Antibody substitutions against a Paenibacillus conserved domain protein

An arginine on a helix rich in acidic residues is the landmark of this site, and both chains of the starting antibody Fv reach it. The target is a conserved domain protein from an unclassified Paenibacillus, possibly just one domain of it.

Target: MRTEGSKAISASTEEANMVQSERPLMTLEETAEFLNLTEYQVKNIISSENALREQYGSEVGTLFPYIVVQHEIYVSKMGLISWLEDATRDRREY

Starting Fv: VH: QVQLVQSGAEVKKPGSSVKVSCKASGYTFTDFLIHWVRQAPGQGLEWIGWIRPGNDIIEYNEKFKGKATITADESTNTAYMELSSLRSEDTAVYYCARNLLSQPFAYWGQGTLVTVSS VL: DIQMTQSPSTLSASVGDRVTITCRSSQSLALLSGNNRLEWYQQKPGKAPKLLIYKASNLRSGVPARFSGSGSGTEFTLTISSLQPDDFATYYCFQDRGTPYTFGQGTKVEVK

Predicted structure:
Amino acid sequence: MRTEGSKAISASTEEANMVQSERPLMTLEETAEFLNLTEYQVKNIISSENALREQYGSEVGTLFPYIVVQHEIYVSKMGLISWLEDATRDRREY
Amino acid sequence: QVQLVQSGAEVKKPGSSVKVSCKASGYTFTDFLIHWVRQAPGQGLEWIGWIRPGNDIIEYNEKFKGKATITADESTNTAYMELSSLRSEDTAVYYCARNLLSQPFAYWGQGTLVTVSS
Amino acid sequence: DIQMTQSPSTLSASVGDRVTITCRSSQSLALLSGNNRLEWYQQKPGKAPKLLIYKASNLRSGVPARFSGSGSGTEFTLTISSLQPDDFATYYCFQDRGTPYTFGQGTKVEVK
Repeated sequence: MRTEGSKAISASTEEANMVQSERPLMTLEETAEFLNLTEYQVKNIISSENALREQYGSEVGTLFPYIVVQHEIYVSKMGLISWLEDATRDRREY
Repeated sequence: QVQLVQSGAEVKKPGSSVKVSCKASGYTFTDFLIHWVRQAPGQGLEWIGWIRPGNDIIEYNEKFKGKATITADESTNTAYMELSSLRSEDTAVYYCARNLLSQPFAYWGQGTLVTVSS
Repeated sequence: DIQMTQSPSTLSASVGDRVTITCRSSQSLALLSGNNRLEWYQQKPGKAPKLLIYKASNLRSGVPARFSGSGSGTEFTLTISSLQPDDFATYYCFQDRGTPYTFGQGTKVEVK
């Protein structure tokens, strides 16, 4: 198997390393550790906010910033910071 | 439709107390904070505090600790604010207000005038 | 406590005028996200305040597009692009960055 990618990536390795060191998405495990919560608690936040959105529609502000890729949850780090600001101001409970 | 309906105007003597009610409808009472805000005649607005109905966690503006007591009753979907040891300086319109998530004080009660006079 | 200071205290204007109200906070209202915890309310005599703008620049649903908010950190502006008869009122800025939450002293917009 050829490993040409390691040479061809010298300049683009610096770009790739910058992107990886600034990882915009966190796994569910990374999110839980970042928040000092369990993975179960993070999933509960997601499901509770989905229910609030169904009940209140546009009155629900910033939702927990997740996506699902192949059945795995990923969380936007930048979105999470904004979400934390809103959730703490709102005194949200899960 | 969300509504906050407050109790009627009160005229009180100095040294007495008053309890203002704020009945909520059109939403699940425990899902949002209820705030209290006052406005003295011809004056601006002052935040008094909030309560989370259900768990009854409360935060007061330090200026109103000892003066105001905020409570909520889930069985009637009603928040209350009691003012004790009334003085003429407590004369004001008192409002309850509810947030939207991310939008503070999106819904307001109609206000309750409390007049303190001898 | 975060002090909120509005200018002017009173503003005389005619229908069609562009109106600008300034709000200054004694501390930055900015958060790590770049959002600012600054709101604008409108109040007419005998009525409860009405939310116009949240997070400094976001127009609440149902509020006319002639209203706009701008600014960050410690200086904020409410602009009415073309004043209408319904816009004669008192305007308050409000911060919920830190407790106690505080309002500006108000700006009365009245008929010239």

All structures and outcomes here are computed, and none has been tested experimentally. H: and L: mark the antibody's heavy and light chains, each numbered sequentially, while unprefixed residues belong to the target. Each variant is compared with the working design, the best so far.

1. H:D31I with L:S33H is predicted to destabilize the complex strongly. H:Asp31 in CDR-H1 had hydrogen-bonded to Tyr56, which isoleucine's side chain cannot do, and L:Ser33 in CDR-L1 to Glu85. No reliable pose emerges, so either change could be responsible.

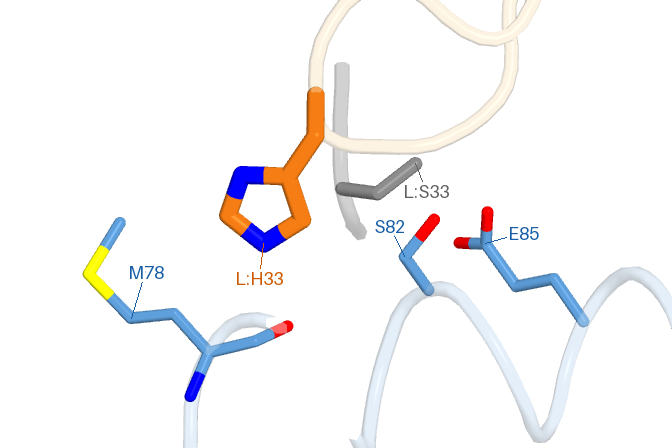
L:S33H near Ser82 and Glu85, with the old side chain gray, the new one orange and target residues blue. The close-ups each come from a single predicted structure, whose polar contacts are dashed; the description keeps to bonds found in a majority of the models.

2. H:R52K with H:L101N leaves predicted stability about unchanged. Lysine in CDR-H2 keeps the hydrogen bond to the Arg91 backbone but loses packing on Glu93. Asparagine in CDR-H3 still meets Asp90 and Arg92, though not Val60. Neither is kept.

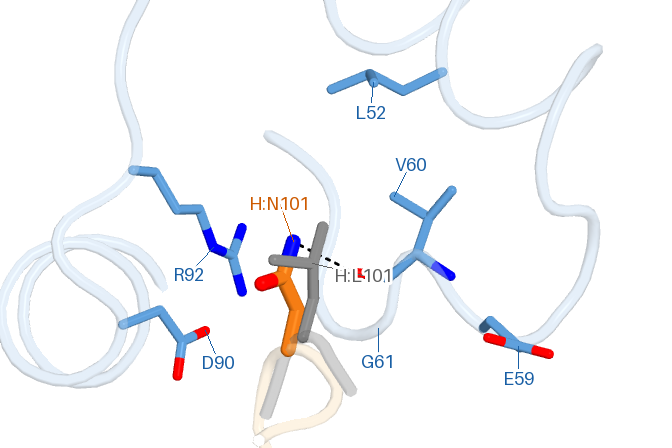
H:L101N near Val60, Asp90 and Arg92.

3. Combining H:L33H, H:R98K and L:L32M greatly destabilizes the modelled complex. The original residues packed on Arg91, formed a salt bridge with Glu59 and made a backbone hydrogen bond to Glu85, respectively. Without a dependable pose, the cause is unclear.

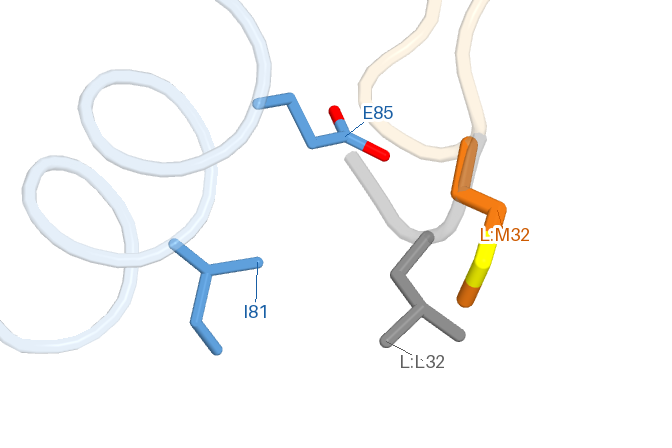
L:L32M beside Ile81 and Glu85.

4. H:L101R with H:S102Y is predicted to stabilize the complex. Arginine retains leucine's packing on Val60 and Arg92, adding a salt bridge to Glu49 and hydrogen bonds to Tyr94 and the Val60 backbone. Tyrosine trades serine's hydrogen bonds, including that to Asp86, for packing on Val60 and Gly61. Arginine's reach may outweigh the nearby like charge of Arg92. Both enter the working design.

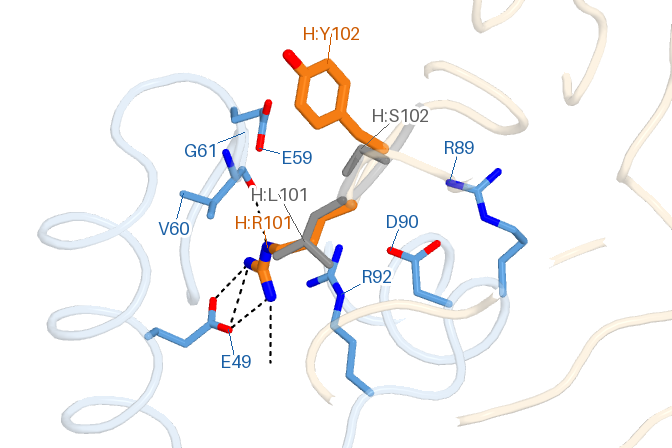
H:L101R and H:S102Y among Glu49, Val60, Gly61 and Arg92.

5. H:F32Y plus H:R101P sharply destabilizes the predicted complex. H:Phe32 had packed on Tyr56. Proline lacks arginine's charge and backbone NH and could distort CDR-H3, but there is no trustworthy pose to confirm this.

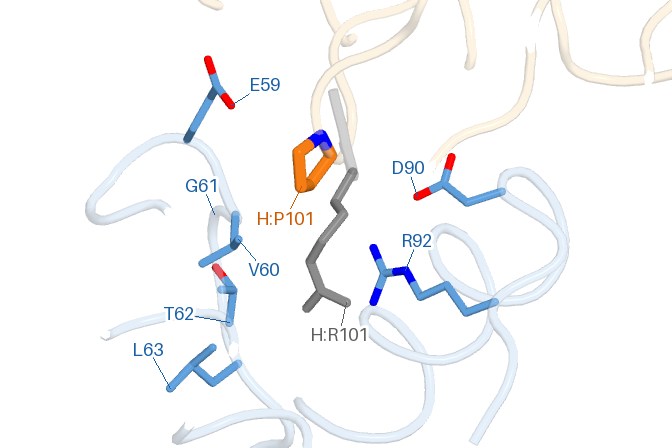
H:R101P laid onto the earlier pose, near Val60 and Arg92.

6. For H:R52Q with H:Y107T, the prediction is destabilization. Glutamine bonds to Glu93 instead of the Arg91 backbone. Threonine in CDR-H3 loses tyrosine's hydrogen bond and packing with Glu59, and the H:Arg98 salt bridge to Glu59 goes too. New contacts elsewhere apparently do not compensate.

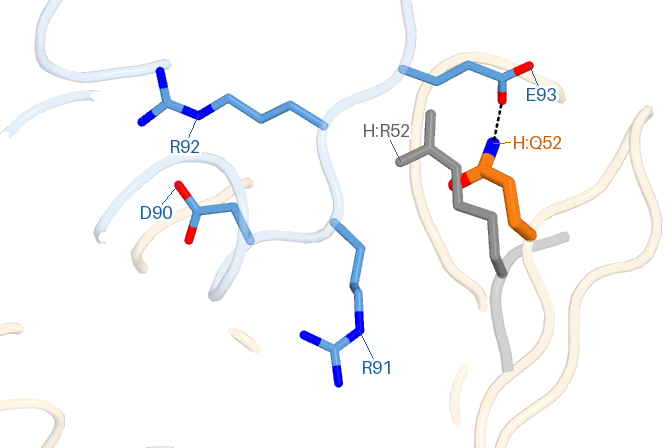
H:R52Q near Arg91 and Glu93.

7. H:N99S with H:R101K is predicted to destabilize the complex severely, leaving no credible pose. H:Asn99 in CDR-H3 had hydrogen-bonded to Asp90. Serine may be too short for that, while lysine keeps arginine's charge without its broad hydrogen-bonding head.

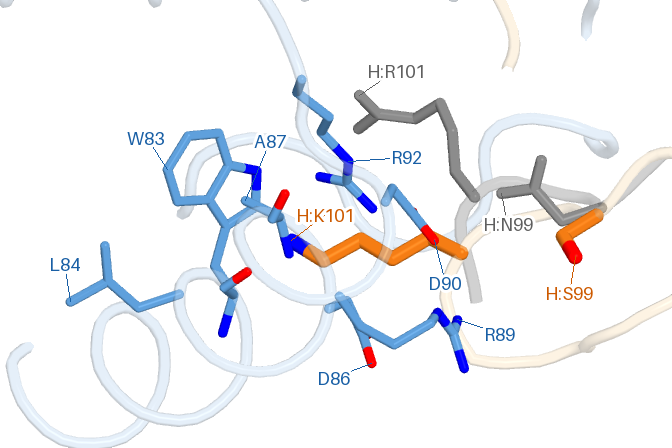
H:R101K and H:N99S laid onto the earlier pose, near Asp86, Asp90 and Arg92.

8. Pairing H:E59Q with H:R101Y brings a large predicted destabilization. Each removes a charge from a salt bridge, that of H:Glu59 in CDR-H2 with Arg91 and that of H:Arg101 with Glu49. The pose is too uncertain to say which matters.

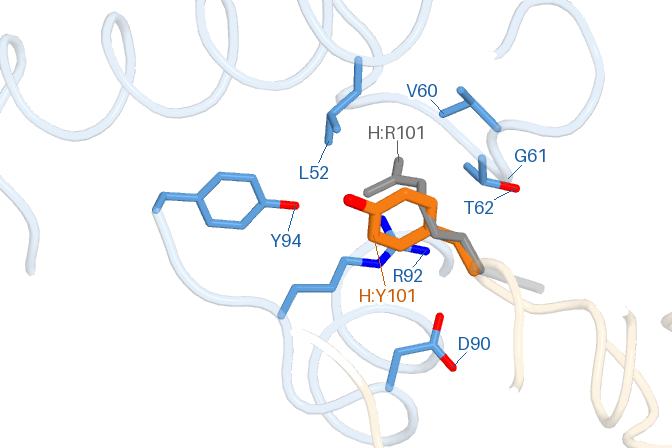
H:R101Y near Val60, Arg92 and Tyr94.

9. H:R98K, H:R101L and L:N35F together strongly destabilize the modelled complex, which has no settled pose. Restoring leucine forfeits the Glu49 salt bridge, and phenylalanine in CDR-L1 cannot reproduce asparagine's hydrogen bond to Ser82. Lysine's share is unknown.

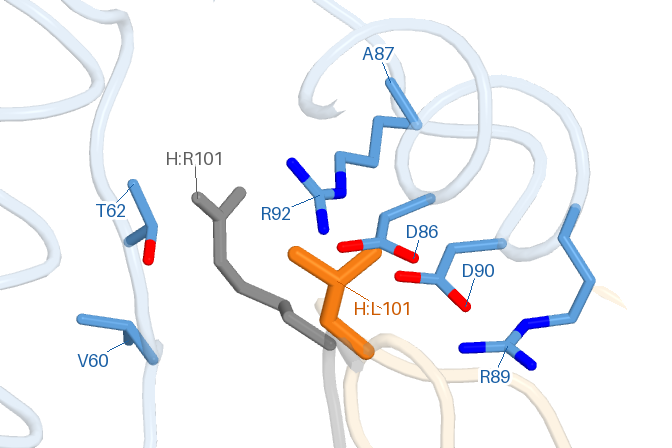
H:R101L laid onto the earlier pose, near Val60, Asp90 and Arg92.

10. H:Y27F, H:R101Q and L:L31F are predicted to destabilize the complex greatly. The phenylalanines preserve packing on Tyr56 and Glu85, respectively. Glutamine bonds to Arg92 and the Gly61 backbone but misses Glu49 and Tyr94. That loss may contribute, as may lost light-chain hydrogen bonds to Ser82 and Glu85.

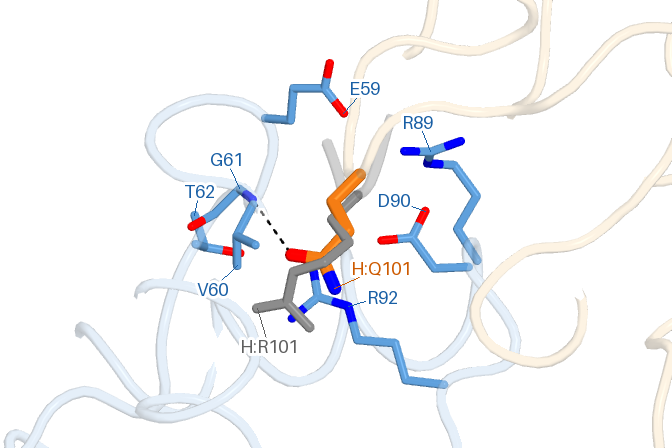
H:R101Q near Val60, Gly61, Asp90 and Arg92.

11. With H:L100R and L:S33M, the predicted complex is heavily destabilized. H:Leu100 in CDR-H3 had rested against Glu59, and methionine lacks the hydroxyl that L:Ser33 offered Glu85. Arginine might seem a natural partner for Glu59, but no reliable pose supports that.

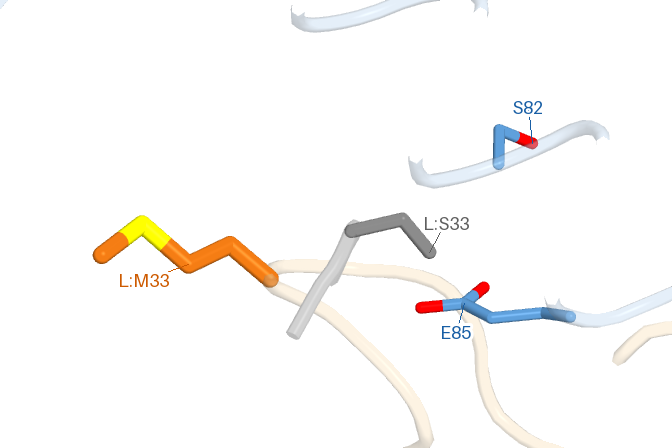
L:S33M laid onto the earlier pose, beside Ser82 and Glu85.

12. H:L33N with H:Y107A is predicted to destabilize the complex substantially. Leucine in CDR-H1 had packed on Asp90 and Arg91, whereas asparagine only grazes Asp90. Alanine gives up Glu59, and the L:Lys55 salt bridge to Asp86 also disappears. Both smaller side chains probably leave gaps.

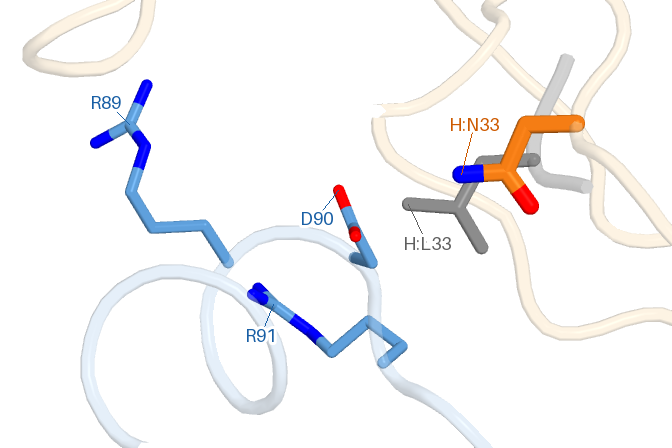
H:L33N near Asp90 and Arg91.

13. H:Y27W, H:R52K and L:R97Y are predicted to stabilize the complex. Tryptophan in CDR-H1 still packs on Tyr56, and lysine still bonds to the Arg91 backbone. In CDR-L3, arginine had no lasting contact, but tyrosine bonds to Arg89 through its backbone. L:Asp96 exchanges its Arg89 salt bridge for a backbone hydrogen bond. Removing positive charge near Arg89 may help, though no substitution is isolated. All three are carried forward.

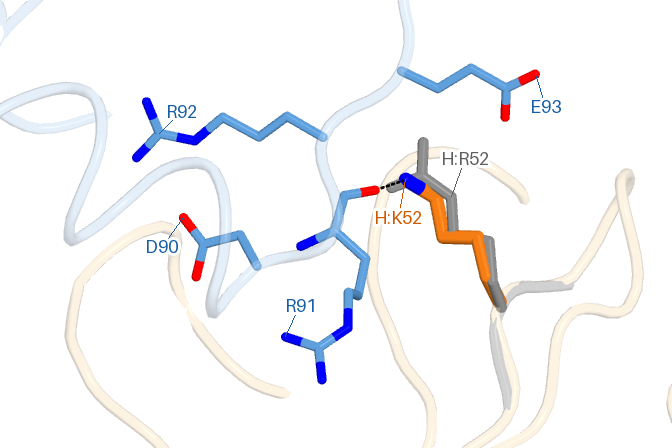
H:R52K near Arg91 and Glu93.

14. A large predicted destabilization follows H:W50E, H:K52E and L:L32F. Glutamate at H:50 loses most of tryptophan's packing on Arg91, and glutamate at H:52 loses the backbone hydrogen bond there. Neither forms a salt bridge, perhaps because Asp90 and Glu93 make the area unwelcoming to more acid. Phenylalanine adds packing on Ile81.

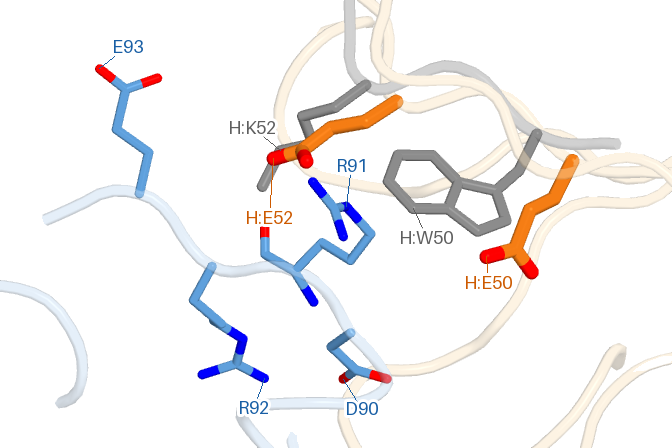
H:K52E and H:W50E near Asp90, Arg91 and Glu93.

15. H:Y102S with H:F105L stabilizes the predicted complex. The restored serine gives up tyrosine's contacts with Ser58, Val60 and Gly61 to hydrogen-bond with Asp86 and, through its backbone, Asp90. Neither residue at H:105 holds a target contact, so any effect there is probably indirect. Both are kept, which suggests that arginine drove the gain in variant 4.

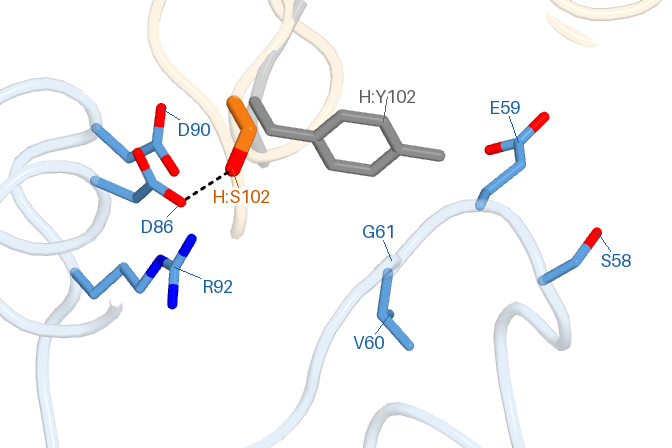
H:Y102S among Val60, Gly61, Asp86 and Asp90.

16. H:L100F with H:R101S is predicted to destabilize the complex. Phenylalanine extends the packing on Glu59 to Ser58. Serine hydrogen-bonds to Asp90, Arg92 and the Val60 backbone, but the Glu49 salt bridge is gone, as is the bond from H:Ser102 to Asp86. Local bonds seem not to replace arginine's reach.

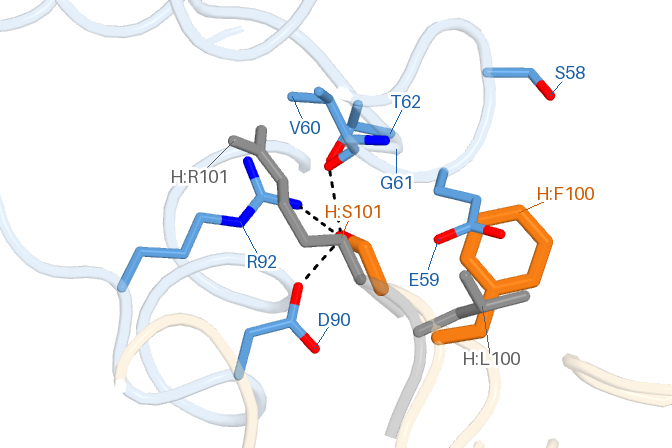
H:R101S and H:L100F near Ser58, Glu59, Val60 and Arg92.

17. H:N55Y plus L:S33N greatly destabilizes the modelled complex. Tyrosine in CDR-H2 packs on Glu93 where asparagine had hydrogen-bonded, although H:Lys52 gains a salt bridge there. L:Asn33 bonds to Ser82 but loses both side-chain and backbone bonds to Glu85, suggesting that serine's small size suits this spot.

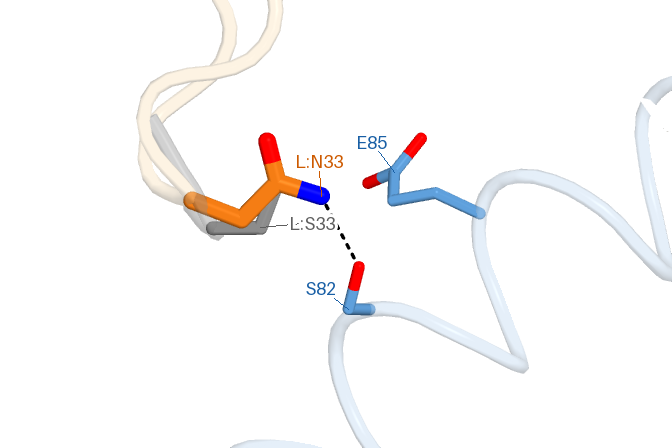
L:S33N beside Ser82 and Glu85.

18. L:L32V, L:R37D and L:Y97G are predicted to destabilize the complex. Valine keeps the backbone bond to Glu85 and adds packing on Ile81. Aspartate in CDR-L1 gains a salt bridge with Arg89 but surrenders arginine's bridge to Asp86. Glycine loses the backbone bond to Arg89, possibly by loosening CDR-L3. The working design stands.

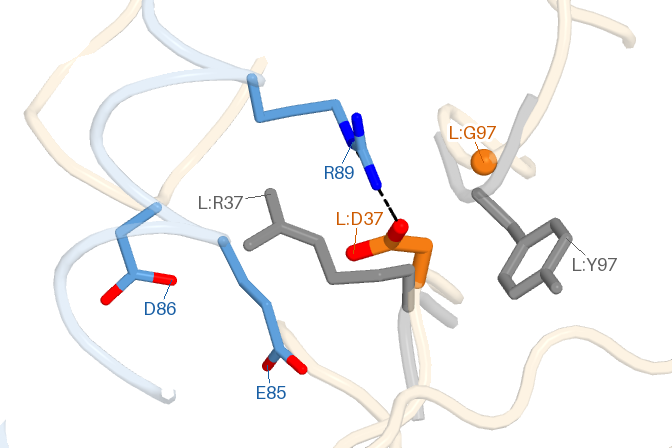
L:R37D and L:Y97G near Asp86 and Arg89.

The best design is variant 15, carrying H:Y27W, H:R52K, H:L101R, H:F105L and L:R97Y. Its complex is predicted to be far more stable than the starting one, with a confidently modelled interface.

Final Fv: VH: QVQLVQSGAEVKKPGSSVKVSCKASGWTFTDFLIHWVRQAPGQGLEWIGWIKPGNDIIEYNEKFKGKATITADESTNTAYMELSSLRSEDTAVYYCARNLRSQPLAYWGQGTLVTVSS VL: DIQMTQSPSTLSASVGDRVTITCRSSQSLALLSGNNRLEWYQQKPGKAPKLLIYKASNLRSGVPARFSGSGSGTEFTLTISSLQPDDFATYYCFQDYGTPYTFGQGTKVEVK

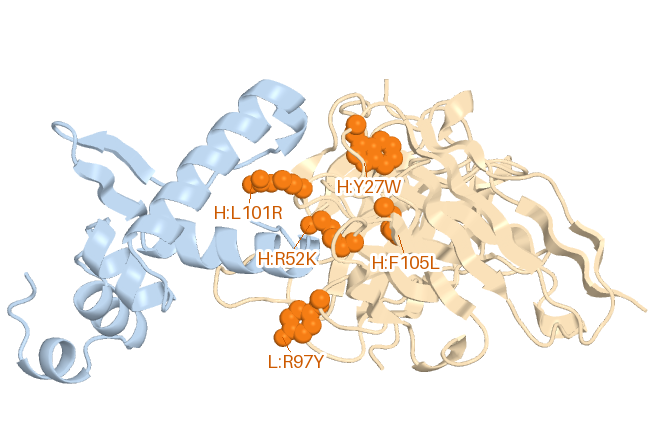
The final complex, with the target pale blue, the binder pale orange and side chains that differ from the start as orange spheres.

So what does this target want? Since substitutions always came in groups, the preferences are inferences. The predictions most clearly favor arginine at H:101, long enough to pack on Val60 and pair with Glu49, with a small hydroxyl at H:102 for Asp86. They also favor aromatics at H:27 and H:32 against Tyr56, and tyrosine at H:107 for Glu59.

Around Arg91, the favored arrangement is packing from H:Leu33 and H:Trp50, a salt bridge from H:Glu59 and a long, basic hydrogen-bond donor at H:52. Asparagines at H:55 and H:99 serve Glu93 and Asp90. On the light chain, the models favor L:Ser33 for Glu85, L:Asn35 for Ser82, basic residues at L:37 and L:55 for Asp86, and backbone bonds from L:Asp96 and L:Tyr97 to Arg89.

The predictions argue against replacing H:Arg101, enlarging L:Ser33, shrinking H:Tyr107, or adding acids simply because a target arginine is close, since both Arg89 and Arg91 have acidic neighbors.